Designing a nanobody against the PX domain of sorting nexin-17

The target is the PX domain of rat sorting nexin-17: MHFSIPETESRSGDSGGSTYVAYNIHVNGVLHCRVRYSQLLGLHEQLRKEYGANVLPAFPPKKLFSLTPAEVEQRREQLEKYMQAVRQDPLLGSSETFNSFLRRAQQET

The starting nanobody, numbered sequentially along its chain: QVQLQESGGGLVQPGGSLRLSCAASGFTFSDYYMYWVRQAPEKGLEWVSTINDDGSSTYYKESVKGRFTVSRDNAKNTLYLQMNSLKPEDAAQYYCATAQRDPGEPPTLYRGQGTQVTVSS

The predicted pose of the binder on its target:
């Protein structure tokens, strides 16, 4: 199972007023789900709680302001590396937290 | 210098019980999350359970919830796994594990040599 995040999209929020960046997660080259940074941050924080900080790969930091296109691309690369590392880790990749996140995100895409 | 040594494995019938122990040395045991992981033939390493540093929080793979209980005794530097209602799919080499990370480095997972659990009818 190979994860990639080859692209991002600008999307409108449910309340219709704001935009956010969606990260398009592919599994074995096929689009699996679209998620935003805050959803991935939530996954990271839950994994940190359950497994402790020592096992977690680096996660890209929050920003106070909107990201430039270059910053979005940098974050995309960092999130891609994060997801690949989580999937390959024998603790994190087999976790219910990680696998249930993927299932729910797919249902919502 | 992390050293982990598992014991308590054996042969048991379906529905039976085993209690695994893990003796830890070479690090400050009470500062670290501990894990139980297992490996069946032709399979990768699979997470089973987590316990945090003081034992106040425990987490389990869904298929073992309600059957397995992880615990620790920080005064004895020992981790335990009580396994009840054992099933054939639980048969595996069981390892205790911990993770350490030097600043700026990827984490290292340390584990012992494991103890074999065999479930046969």

Every structure and every change in binding here is a prediction, not a measurement.

1. Q: Does S57G/Q100E/D102K disrupt the binder's association with the target? A: No, predicted association is essentially unaffected. Binder positions 57 and 102 have no lasting contact with the target before or after, and position 100 only grazes target N54. That may be why even a charge reversal at 102 passes unnoticed. The starting sequence remains the working design.

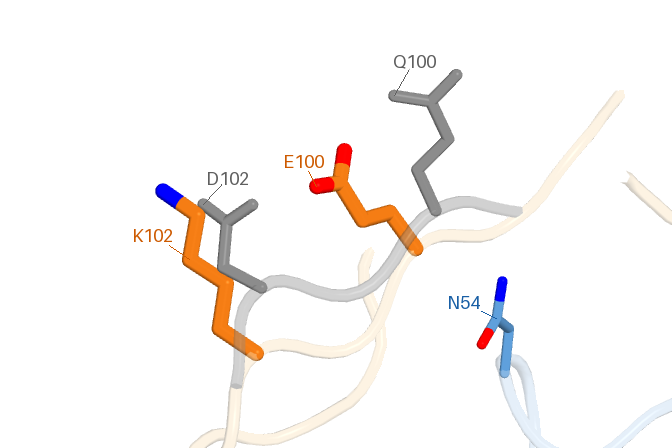
Q100E and D102K beside target N54, with old side chains in gray, new ones in orange and the target in blue. Each close-up shows one of several predicted models, with close polar atoms joined by dashes; the text goes by what most predictions agree on, which may be fewer bonds.

2. Q: What's the verdict on Y32N? A: Neutral, with modelled binding about the same. This CDR1 position just brushes target N54 as either tyrosine or asparagine, so the ring seems to contribute little. The mutation is not kept.

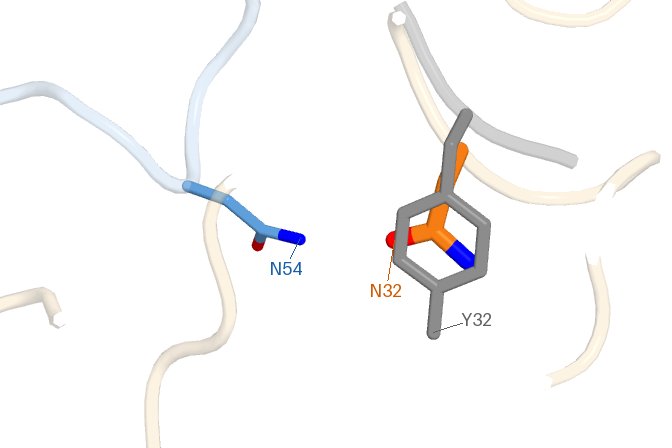
Y32N, shown with target N54.

3. Q: Does the Q100E/D102R/L109Y variant show enhanced affinity over the working design? A: Yes, predicted affinity is enhanced. In CDR3, L109 rests against target L91 alone, whereas Y109 also reaches V55, D89 and P90 and hydrogen-bonds to D89. Tyrosine plausibly suits this patch by offering a broad ring to the nonpolar residues and a hydroxyl to the aspartate. Elsewhere, binder T50 and R101 gain hydrogen bonds to the target backbone, while Y35 and A99 lose some packing. Since E100 hardly meets the target and R102 makes no stable contact, L109Y is the likeliest cause, though this step does not isolate it. All three mutations carry forward.

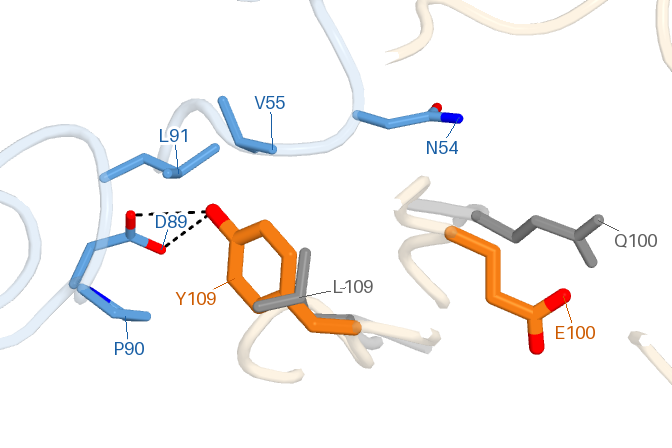
L109Y and Q100E with target N54, V55, D89, P90 and L91.

4. Q: Does Y33S/P107Y/Y109W give this binder better affinity than the working design has? A: No, computed affinity is far poorer. Beforehand, Y33 in CDR1 lies against target Y51 and G52 and hydrogen-bonds to the backbone of K49, while P107 in CDR3 sits on target V55. Serine removes a ring at one site, and the other mutations add bulk around V55 and remove the hydroxyl of binder Y109. The variant cannot be placed reliably on the target, so its contacts are unknown and no single mutation can be blamed. The working design stays.

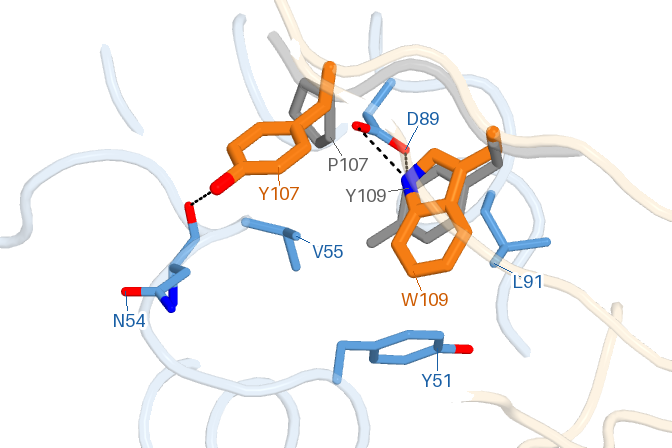
Y109W and P107Y, with the old binder overlaid on the new pose, near target Y51, N54, V55, D89 and L91.

5. Q: Does D31S/P103R/E105L disrupt the binder's association with the target? A: No, association is predicted to be slightly promoted. Position 31 in CDR1 and positions 103 and 105 in CDR3 make no persistent target contact in either version, so contacts don't explain the gain. Removing two acidic side chains and a proline could alter overall charge or loop shape in a useful way, but that is conjecture. All three join the working design.

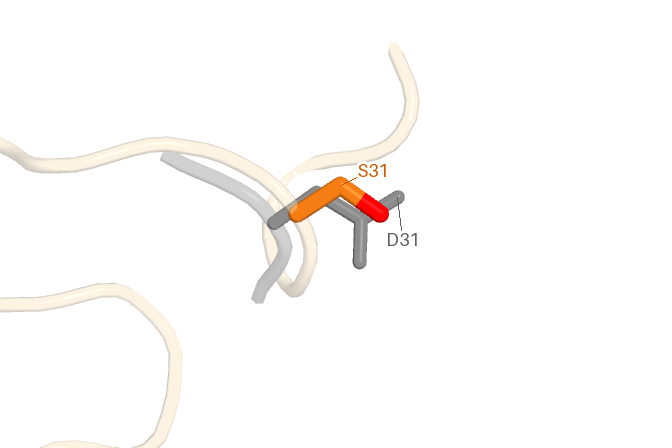
D31S, with no target residue near enough to draw.

6. Q: What's the verdict on Y33D/Y35F/Y109L? A: Unfavourable, with much weaker binding expected. Three interface tyrosines go at once. Y35 in CDR1 nestles against target Y51 and L91 and hydrogen-bonds to the Y51 backbone, which a phenylalanine side chain cannot do. Aspartate replaces the ring at binder position 33 with a short, charged group, and leucine at 109 has no hydroxyl for target D89. No trustworthy binding pose emerges, so these explanations are inferred from the old contacts. Nothing is kept.

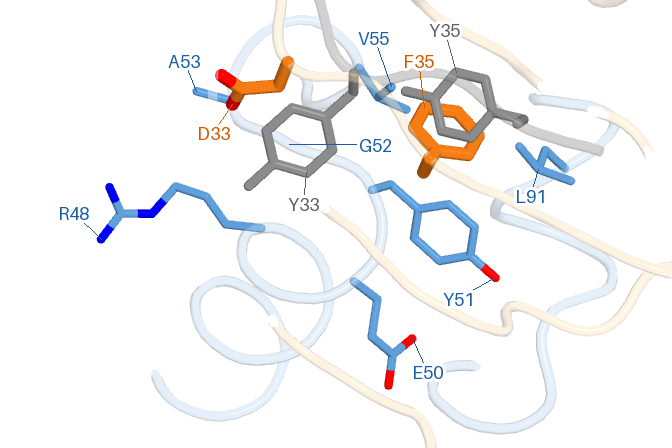
Y35F and Y33D among target residues including E50, Y51, G52, V55 and L91.

7. Q: Does the Y33Q/Y35F/Y109H variant show enhanced affinity over the working design? A: No, modelled affinity is greatly diminished. H109 preserves the tyrosine's contacts, including the hydrogen bond to target D89. But Q33 only skims target R48, K49, G52 and A53, and F35 keeps its packing while losing the bond to the target Y51 backbone. Binder W47 also comes away from target Y51 and L91, and binder Y59 loses its bond to target K49. New contacts from framework L45 to target L91, S94 and E96 suggest a shifted binder. The damage appears to centre on the grip around target Y51, though the mutations are not tested separately. The variant is dropped.

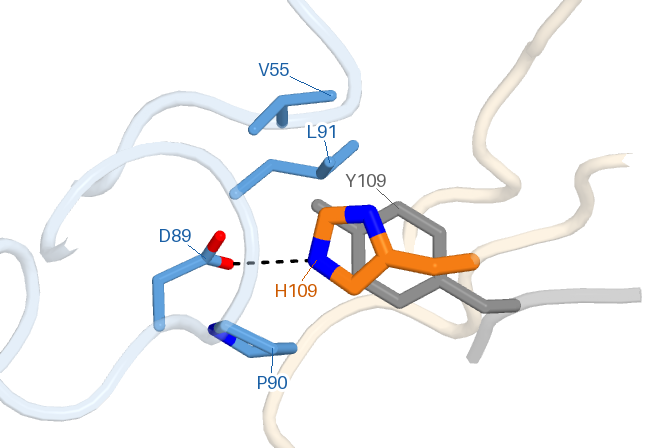
Y109H with target V55, D89, P90 and L91.

8. Q: Does Y33S/T50R/A99L give this binder better affinity than the working design has? A: No, the prediction is for far poorer affinity. In the working design, T50 in CDR2 hydrogen-bonds to the backbone of target E50, and A99 in CDR3 uses its own backbone to bond to target N54. Larger side chains might crowd these close approaches, on top of the loss of the Y33 ring. Without a dependable pose for the variant, the cause stays open. The working design is unchanged.

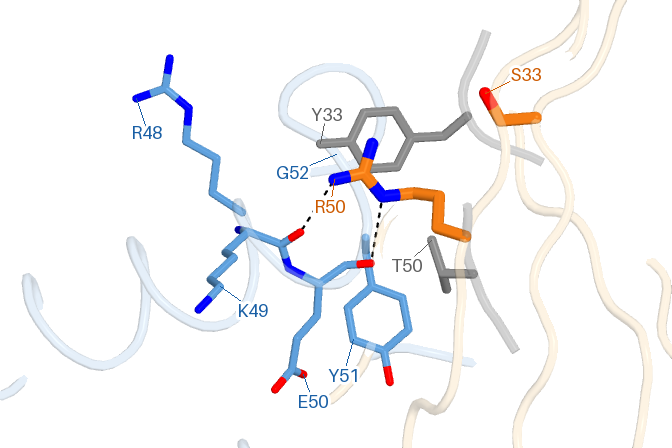
T50R and Y33S beside target R48, K49, E50, Y51 and G52.

9. Q: Does Y33N/S56D/A99L disrupt the binder's association with the target? A: Yes, computed association is severely disrupted. S56 in CDR2 has no regular target contact to lose, so suspicion falls on the missing ring at 33 and the extra bulk at 99, both shared with step 8. Again the binder's placement is too uncertain to reveal new contacts, and the mutations are discarded.

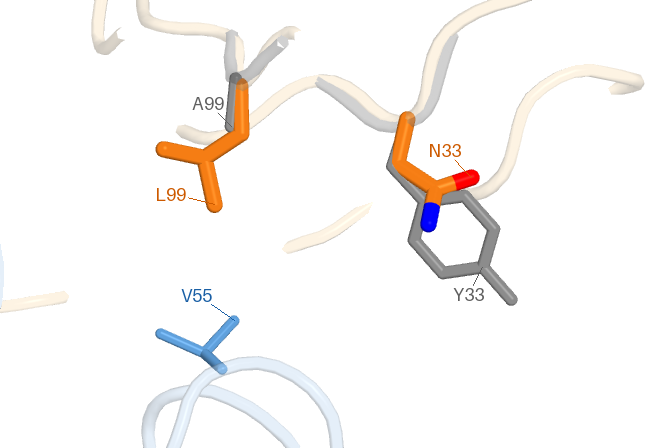
Y33N and A99L, with the old binder overlaid on the new pose, and target V55.

10. Q: What's the verdict on Y109L? A: Unfavourable, with weaker predicted binding. Leucine still touches target L91 but gives up V55, D89 and P90, along with the hydrogen bond to D89. Binder Y33, Y35 and A99 pick up contacts, while T50 and Y59 lose some. This lone reversal shows that the predictions prefer tyrosine to leucine here, supporting the reading of step 3. Y109 stays.

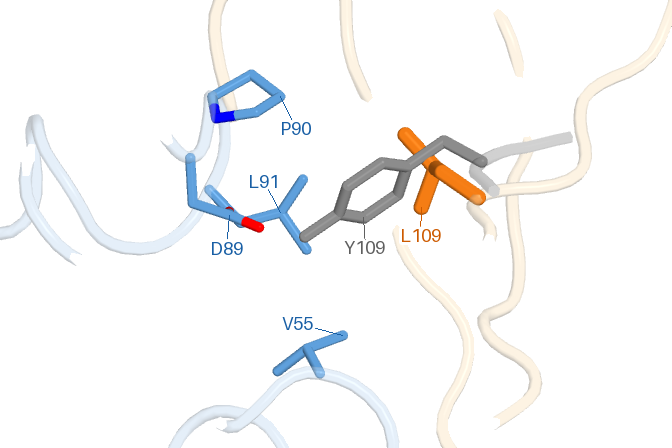
Y109L with target V55, D89, P90 and L91.

11. Q: Does the R101K variant show enhanced affinity over the working design? A: Yes, modelled affinity is enhanced. In CDR3, R101 hydrogen-bonds to the backbone of target N54, V55 and L56. K101 bonds to the backbone of A53 and L56 instead, and both lean on N54. Either positive side chain suits backbone carbonyls, and lysine's compact tip may fit this stretch more comfortably, though the contacts alone don't establish why it does better. K101 enters the working design.

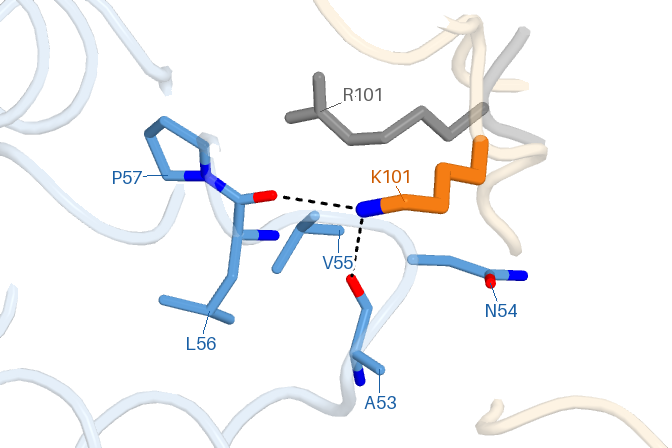
R101K alongside target A53, N54, V55, L56 and P57.

12. Q: Does E100Q/K101R/R102K give this binder better affinity than the working design has? A: No, expected affinity is about equal. R101 resumes its bonds to the backbone of target N54, V55 and L56, positions 100 and 102 stay peripheral, and binder Y59 loses its bond to target K49. Undoing step 11 has no clear cost here, so lysine's advantage may be modest or depend on its neighbours. The working design is retained.

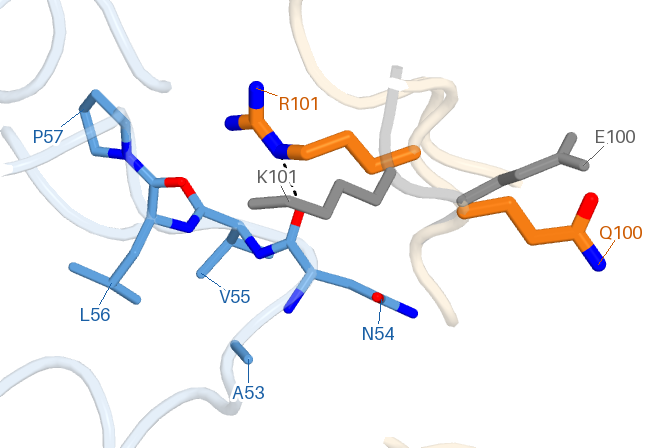
K101R and E100Q with the target stretch from A53 to P57.

13. Q: Does K101R/R102K/Y109L disrupt the binder's association with the target? A: Yes, association is predicted to be badly disrupted. L109 again retreats to target L91 alone. R101 now lies against target N54 and P57 and bonds to the backbone of L56 and P57, while K102 finds no steady partner. Binder Y35, V37 and L45 gain packing, and Y59 loses its bond to target K49. Given step 10, losing Y109 probably explains part of the drop, and the other mutations may deepen it. None is adopted.

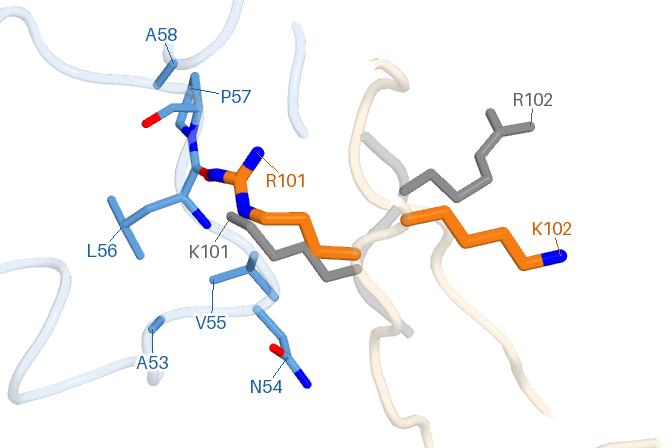
K101R and R102K with the target stretch from A53 to A58.

14. Q: What's the verdict on E100L? A: Neutral. Computed binding is roughly unchanged. Leucine, like glutamate, makes only glancing contact with target N54, and binder K101 loses its bond to the target A53 backbone without evident cost. Position 100 seems to care little about charge or polarity. E100 stays.

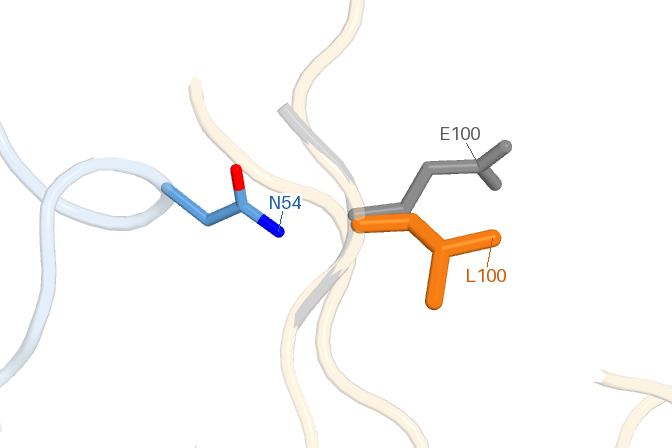
E100L, shown with target N54.

The best design is the one from step 11, which carries D31S/Q100E/R101K/D102R/P103R/E105L/L109Y. It is predicted to bind far better than the starting nanobody, and its interface is modelled with confidence.

Its sequence is: QVQLQESGGGLVQPGGSLRLSCAASGFTFSSYYMYWVRQAPEKGLEWVSTINDDGSSTYYKESVKGRFTVSRDNAKNTLYLQMNSLKPEDAAQYYCATAEKRRGLPPTYYRGQGTQVTVSS

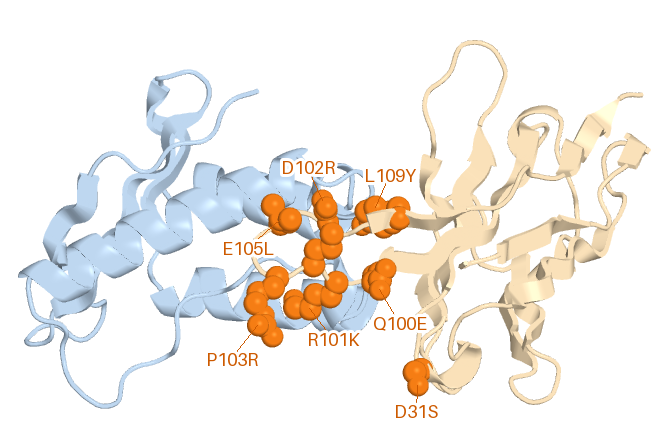
The whole final complex, with the target in pale blue, the binder in pale orange and side chains that differ from the start as orange spheres.

So what does this target want? The predictions favour aromatic side chains around target Y51 and L91, together with hydrogen bonds to the target backbone between K49 and L56. Binder Y33, Y35 and W47 gather around Y51, binder Y59 covers target K49 and E50, and binder P107 rests on target V55.

The clearest preferences are in CDR3. Position 109 does best with tyrosine, which spans target V55, P90 and L91 while bonding to D89. Position 101 is well served by a positive hydrogen-bond donor, with lysine ahead of arginine when nothing else changes. Positions 32, 57, 100 and 102 appear tolerant of the substitutions tried.

The predictions argue against leucine at 109. They also discourage replacing Y33 or Y35 and enlarging T50, A99, P107 or Y109, although those warnings come only from combined mutations. The most consistent of them concerns Y33: every variant without it is predicted to bind far more weakly.